# Editing an antibody against a Caudoviricetes tail terminator

Target, the tail terminator: MTVSTIATGIAILQPHYPGVGIGTRFPNDPDPAVPRPDRFIRLSRAGGDRDPALDHPRIIVEFLDIDEVRGELDCYRGYDILAAAGGGGPYAGAWVTGWEGNTIAQFDDPDLPSHTRWQFSGHLHILTRS

Starting antibody Fv, numbered sequentially along each chain: VH: EVQLVESGGGLVQPGGSLRLSCAASEFNFDYKLMSWVRQAPGKGLEWVSVIIPKRLISYADSVKGRFTISRDNSKNTLYLQMNSLRAEDTGVYYCARALAFALAYWGQGTLVTVSS VL: DIQMTQSPSSLSASVGDRVTITCQASQDISIYLNWYQQKPGKAPKLLIFDASRLQTGVPSRFSASGSGTDFTFTISSLQPEDIATYYCHQNDRLPLTFGQGTRLEIK

This is the structural model for those sequences.
Amino acid sequence: MTVSTIATGIAILQPHYPGVGIGTRFPNDPDPAVPRPDRFIRLSRAGGDRDPALDHPRIIVEFLDIDEVRGELDCYRGYDILAAAGGGGPYAGAWVTGWEGNTIAQFDDPDLPSHTRWQFSGHLHILTRS
Amino acid sequence: EVQLVESGGGLVQPGGSLRLSCAASEFNFDYKLMSWVRQAPGKGLEWVSVIIPKRLISYADSVKGRFTISRDNSKNTLYLQMNSLRAEDTGVYYCARALAFALAYWGQGTLVTVSS
Amino acid sequence: DIQMTQSPSSLSASVGDRVTITCQASQDISIYLNWYQQKPGKAPKLLIFDASRLQTGVPSRFSASGSGTDFTFTISSLQPEDIATYYCHQNDRLPLTFGQGTRLEIK
């Protein structure tokens, strides 16, 4: 049974951000009729070389917000939620054994000047039981 | 299980300094948000400071410029350096491990008394 | 800074009573409101986070609800070991702020 890393990350985060969209794309990217949200959490698998340790998939988590202070605090909250998820589950069919987080930083998107972007990356340690 | 043990409290005169320590067991500090909270005798809880992995340090306004939070990950120890102490800094100082800024695990506290 | 106002400041109740404590935030804090119990001479203990979620090991007689600015904490059937001061605490933004506390006694 294959477990989606992104689905696991969303399942960990979503209960702590009620009413906030969490996904792989802004909802207005594929459908321009959908308004751009003021606040969105975007997850992706890290680019570059494939990680040979697939039990520790790498993700990027971006906190996009028109409110810079809220975006920053959302990012710190999300980092710690992921760090605390170890020994927990199931999250979308996965058990999480740990988190190894990297630098938290602000990297605004020049194509989205209305929003700040606070982000981090890290390795989500996942175990699936049949 | 997480255990937090504070030390370094004591009696000090106004204008003096103390360094509090908080030793943690059972977890690696590298990824954990840690905080100091204080309580004056007979009074409520007051947040003092937080340190977040990867670069956030923040303080309550009442202690900014006088207190410094730090940690030594190799010793799993959190510190609070308190300078220019005032009588209103008197209280029990708790170390806590925060989960998304909720204070989930607490030490037993160490008493700081600032008195002439 | 966000001001947190608890009501009442103190409360006496009998074993078995339903006890309700309220907490009001000066600004909208969404669900980012926590409840702590502090017994005399002890460190605080987290009971409830995210407005309504029980921390592991907390008895089911404790519950809470609310969002935005108005929050409620309830003990459905008071037990003798529930003598404590109860604090609400917002973690929506820095500085973190606590309510002034509610001292609960048994009649």

All structures and binding outcomes here were predicted from modelled complexes, not measured.

## Round 1: heavy-chain L99G

Heavy-chain L99, in CDR-H3, only grazed the target's D80 and A84. Replacing it with glycine was a probable large impairment. No reliable pose emerged, suggesting that leucine supported the loop in a way that tiny, flexible glycine could not.

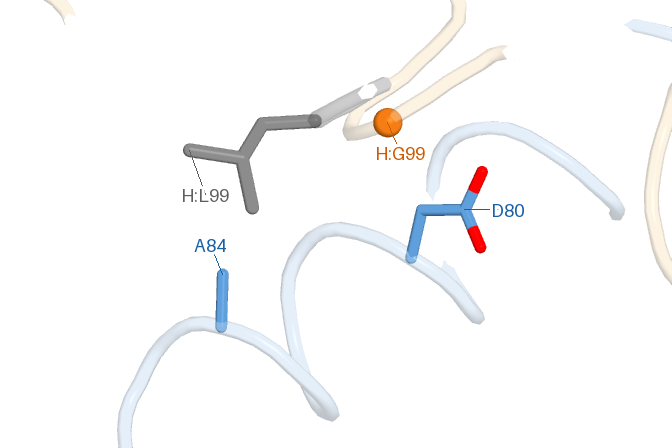
Heavy-chain L99G with target D80 and A84, showing the old side chain in gray, the new one in orange and target residues in blue. Here and below, any dashes link polar atoms that lie close in one sampled model; the text follows the consensus of the predictions, so the two can differ.

## Round 2: heavy-chain P53I

Heavy-chain P53, in CDR-H2, had no consistent target contact. For the P53I variant, predicted binding stayed about the same, and the edit was not kept. Isoleucine packed against target Y76 while heavy-chain L56 lost that contact, so gains and losses may have cancelled.

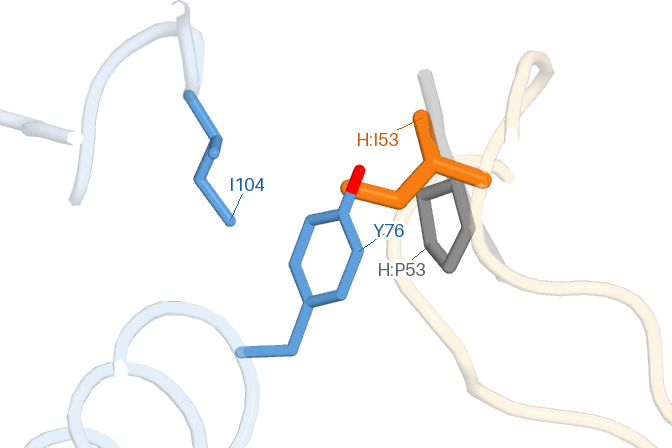
Heavy-chain P53I with target Y76 and I104, the old binder overlaid on the new pose.

## Round 3: heavy-chain L33M

Heavy-chain L33, in CDR-H1, brushed target D80. When methionine was introduced, predicted binding improved, and L33M entered the working design. Methionine also just brushed D80, and heavy-chain F101 lost its packing against target R77, so the contacts did not explain the gain.

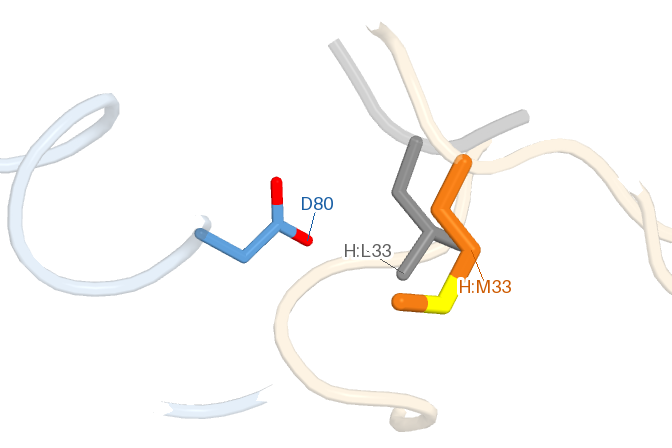
Heavy-chain L33M with target D80.

## Round 4: heavy-chain P53S

Heavy-chain P53, still without a steady contact, became serine. Against the working design, the variant was predicted to be worse and was dropped. Serine barely reached target Y79, and heavy-chain R55 came off target Y76, although other packing appeared. Since isoleucine had been tolerated, the loop may need a nonpolar or conformationally restricted residue here.

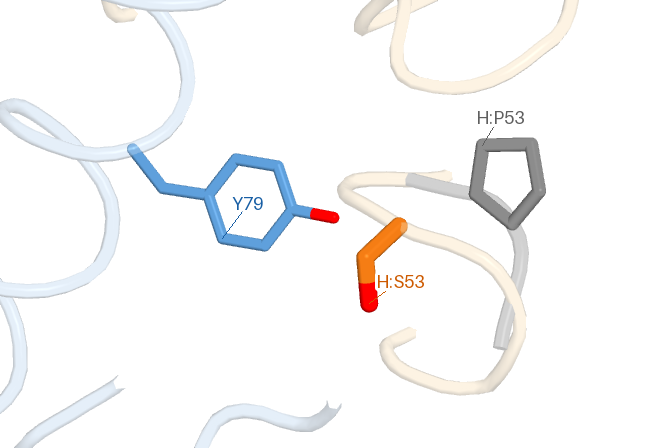
Heavy-chain P53S with target Y79, the old binder overlaid on the new pose.

## Round 5: heavy-chain F101Y

Heavy-chain F101, in CDR-H3, lay against L73 and Y76 on a target helix. F101Y was a probable major setback, leaving no dependable pose. Tyrosine adds only a hydroxyl, but this hydrophobic patch may have offered it neither room nor a hydrogen-bond partner.

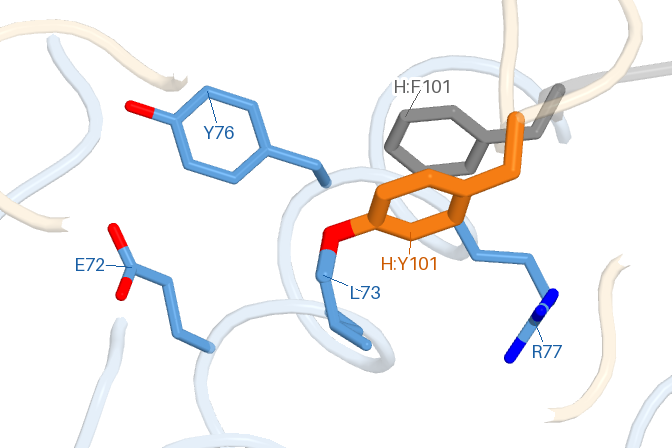
Heavy-chain F101Y with target E72, L73, Y76 and R77.

## Round 6: heavy-chain K32R

Heavy-chain K32, in CDR-H1, made no lasting contact with the target. For the K32R variant, binding probably improved, and the edit was carried forward.

Arginine formed a salt bridge with target D80 and packed against A83 and A84 on the same helix. Heavy-chain M33 gained a backbone hydrogen bond to D80, and heavy-chain Y31 settled against target E100 and G101. Both lysine and arginine are positive, so the advantage likely came from arginine's longer reach and flat guanidinium group, which pairs well with a carboxylate.

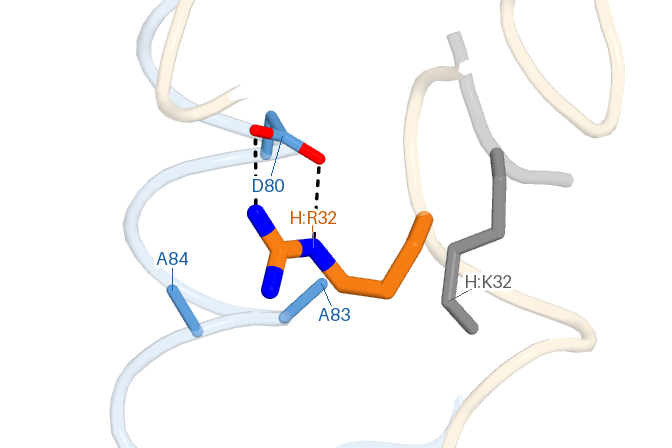
Heavy-chain K32R with target D80, A83 and A84.

## Round 7: heavy-chain P53S

Heavy-chain P53 now lightly touched target Y79 and I104. When serine was introduced into this working design, predicted binding declined, so proline stayed. Serine held no steady contact, and neighbouring heavy-chain K54 lost its packing against target N102 and its backbone hydrogen bond with I104, consistent with a loosened loop.

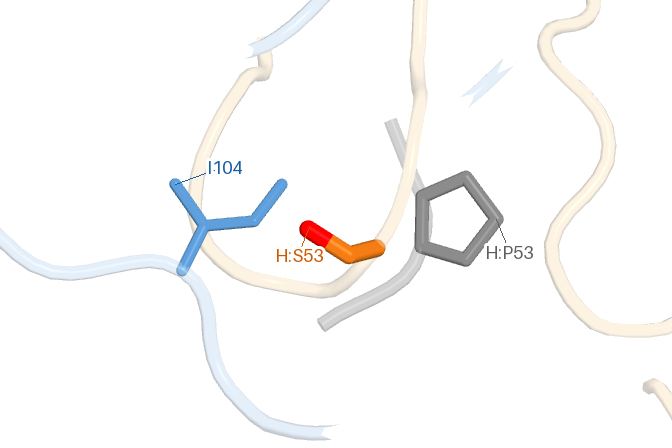
Heavy-chain P53S with target I104.

## Round 8: light-chain D92N

Light-chain D92, in CDR-L3, skimmed target L73 and R77. Compared with the working design, D92N was predicted to bind better and was adopted.

Asparagine touched the same residues just as lightly, but adjacent light-chain R93 gained a salt bridge with target D67 and packed against V69. Heavy-chain F101 regained target L73 while losing R77, and heavy-chain K54 let go of target N102 and I104. Removing the negative charge may have freed R93 to pair with the target, an example of how an edit can act through its neighbour.

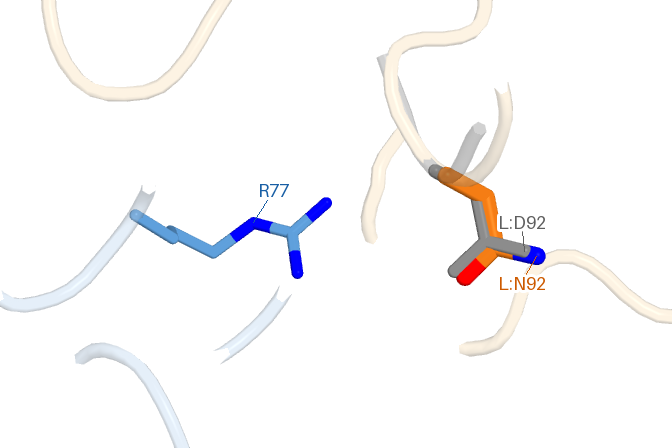
Light-chain D92N with target R77.

## Round 9: heavy-chain R32K

Heavy-chain R32 bridged to target D80 and rested on A83 and A84. Reverting it to lysine was a probable impairment, so arginine was retained. Lysine kept none of these contacts, and heavy-chain R55 lost target W118. This supported the inference that positive charge alone was insufficient here.

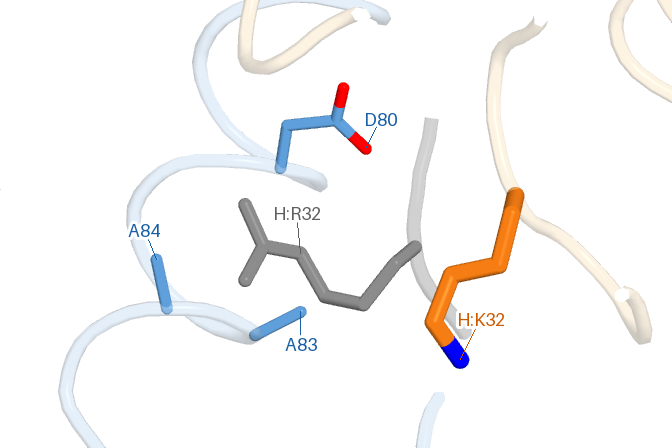
Heavy-chain R32K with target D80, A83 and A84.

## Round 10: heavy-chain P53S

In the current working design, heavy-chain P53 again lacked a stable target contact. For the P53S variant, binding probably deteriorated sharply. Serine found no partner either, while heavy-chain Y31 lost target E100 and G101 and heavy-chain R55 lost target W118. The damage appeared indirect, as though position 53 helped place the residues around it.

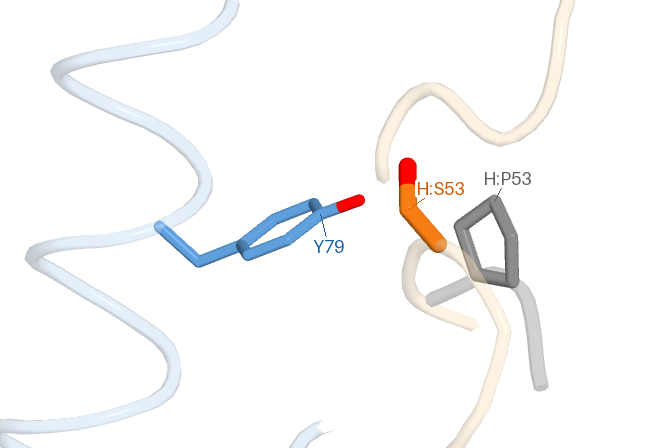
Heavy-chain P53S with target Y79.

## Round 11: heavy-chain L99G

Heavy-chain L99 now made glancing contact with target D80, I81 and A84. When glycine was introduced, predicted binding fell steeply. The pose shifted, with glycine barely reaching D80. Heavy-chain M33 lost its backbone hydrogen bond to D80, and heavy-chain Y31 left target E100 and G101. As in round 1, leucine's bulk seemed to matter more than its light contacts suggested.

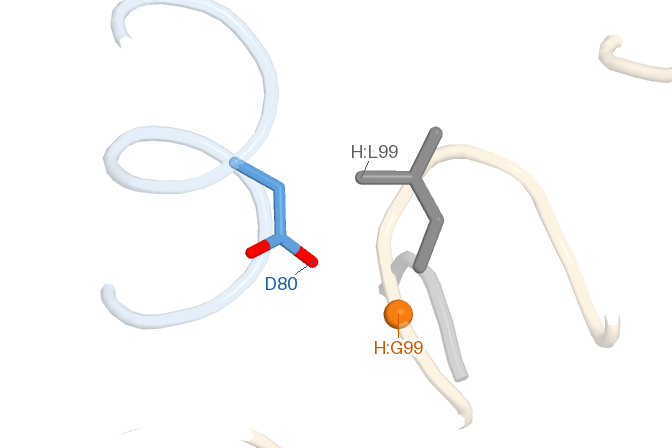
Heavy-chain L99G with target D80, the old binder overlaid on the new pose.

## Round 12: light-chain D50P

Light-chain D50, in CDR-L2, hydrogen-bonded to target H16. Relative to the working design, D50P was predicted to be far worse, and no convincing pose formed. Proline cannot replace that side-chain hydrogen bond and may also have distorted the loop; this edit could not separate the two effects.

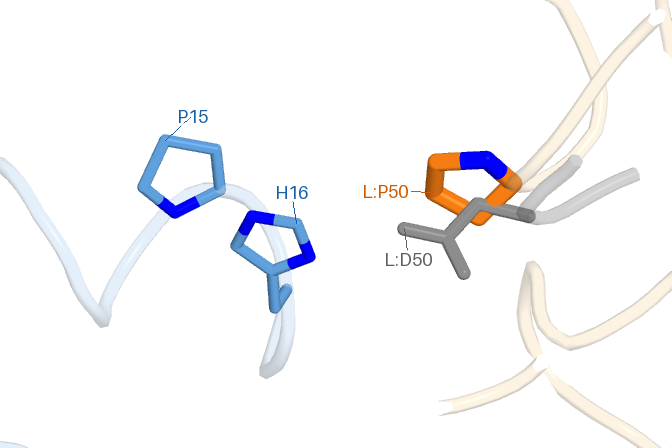
Light-chain D50P with target P15 and H16.

## Round 13: heavy-chain I52F

Heavy-chain I52, in CDR-H2, nestled against target Y76 and Y79. I52F was a probable large loss. Phenylalanine packed against target L73 and Y76 instead. Nearby contacts rearranged: heavy-chain Y31 traded target E100 and G101 for Y79, and heavy-chain M33 lost its hydrogen bond to target D80. The larger ring apparently could not fit without displacing its neighbours.

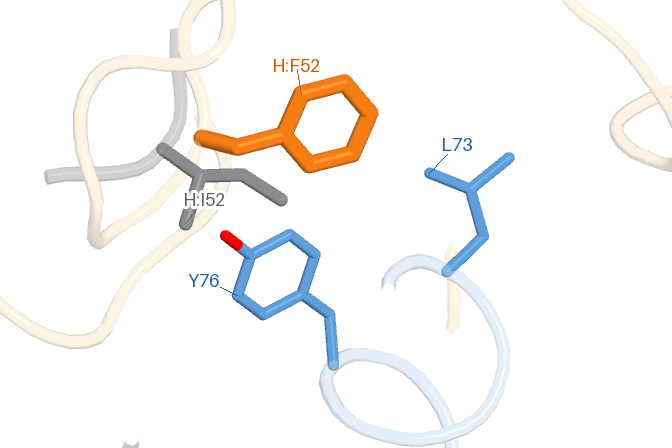
Heavy-chain I52F with target L73 and Y76, the old binder overlaid on the new pose.

## Round 14: heavy-chain R55M

Heavy-chain R55, in CDR-H2, packed against target Y76, I104 and W118. For the R55M variant, binding probably remained much the same, and the working design kept arginine. Methionine retained I104 and otherwise lay against target Y79, N102 and T103. A long, flexible side chain seemed sufficient, with or without charge.

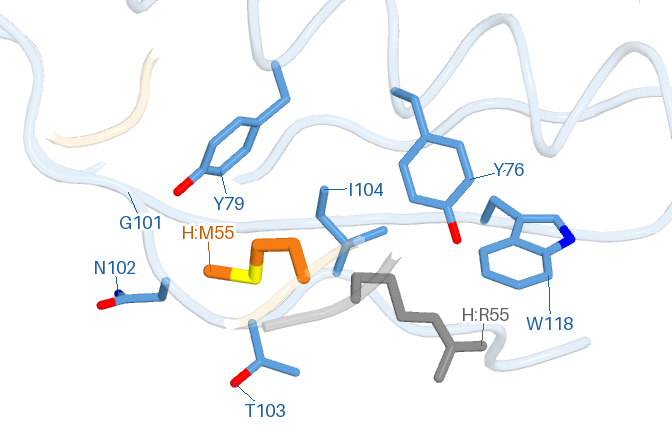
Heavy-chain R55M with target Y76, Y79, G101, N102, T103, I104 and W118.

## Round 15: light-chain N91W

Light-chain N91, in CDR-L3, hydrogen-bonded through its backbone to target R77. When tryptophan was introduced, predicted binding dropped heavily, with no trustworthy pose. A backbone bond can survive a side-chain swap in principle, so the likely problem was the bulky indole crowding the loop out of position.

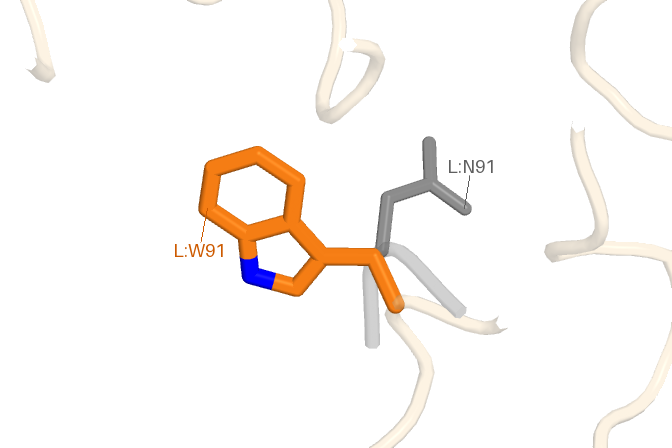
Close-up of light-chain N91W.

## Round 16: light-chain Y32T

Light-chain Y32, in CDR-L1, hydrogen-bonded to the backbone of target H16 and packed against R77. Next to the working design, Y32T was predicted to fare much worse and gave no credible pose. Threonine retains a hydroxyl, but was probably too short to reach H16 and offered no ring for R77 to lie against.

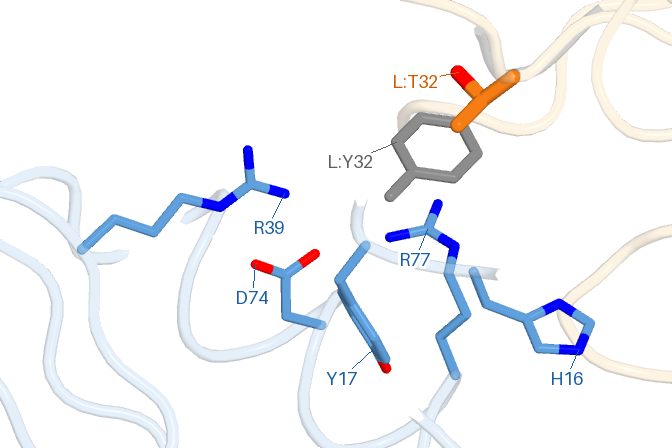
Light-chain Y32T with target H16, Y17, R39, D74 and R77, the variant overlaid on the earlier design's pose.

## Round 17: light-chain N92P

Light-chain N92 only grazed target L73 and R77. N92P was a probable severe impairment, and the model found no reliable pose. Both aspartate and asparagine had allowed docking, so proline's constrained backbone may have misplaced the flanking light-chain N91 and R93.

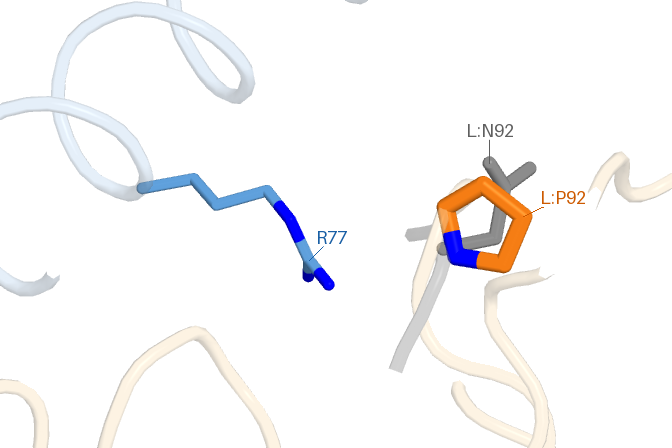
Light-chain N92P with target R77.

## The resulting design

The best design, from round 8, carried heavy-chain K32R and L33M and light-chain D92N. It was predicted to bind far better than the start, with moderate confidence in the modelled interface.

Final sequence: VH: EVQLVESGGGLVQPGGSLRLSCAASEFNFDYRMMSWVRQAPGKGLEWVSVIIPKRLISYADSVKGRFTISRDNSKNTLYLQMNSLRAEDTGVYYCARALAFALAYWGQGTLVTVSS VL: DIQMTQSPSSLSASVGDRVTITCQASQDISIYLNWYQQKPGKAPKLLIFDASRLQTGVPSRFSASGSGTDFTFTISSLQPEDIATYYCHQNNRLPLTFGQGTRLEIK

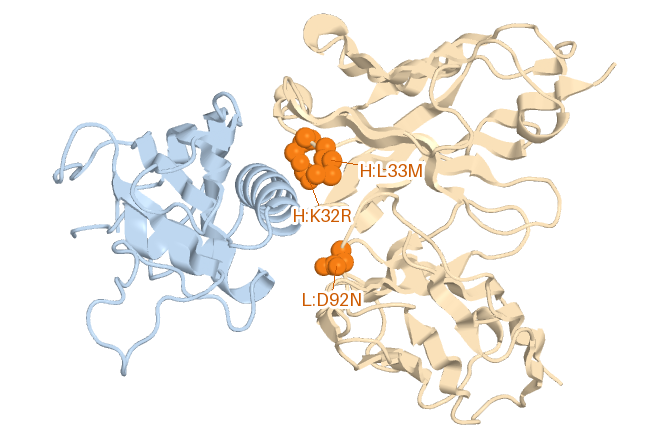
The final complex, with the target pale blue, the binder pale orange and side chains that differ from the start as orange spheres.

## What this target wants from a binder

The predictions favored a binder built around the target helix bearing L73, Y76, R77 and D80. Toward its D80 end, they preferred arginine at heavy-chain 32 for the salt bridge and methionine at 33, with the backbones of heavy-chain M33 and A100 also bonding to D80. The target's L73, Y76 and Y79 suited closely fitted hydrophobic side chains, namely isoleucine at heavy-chain 52 and phenylalanine at 101.

On the light chain, the predictions favored Y32 and D50 as hydrogen-bond partners for target H16, compact N91 beside target R77, and neutral N92 next to R93, which paired with target D67.

Lightly contacting positions also mattered in the models. Heavy-chain 99 needed more than glycine, and heavy-chain 53 accepted proline or isoleucine but not serine. Heavy-chain 55 was more forgiving, taking arginine or methionine. The predictions argued against large rings at heavy-chain 52 or light-chain 91, a hydroxyl on heavy-chain F101, a short side chain at light-chain 32, and proline at light-chain 50 or 92.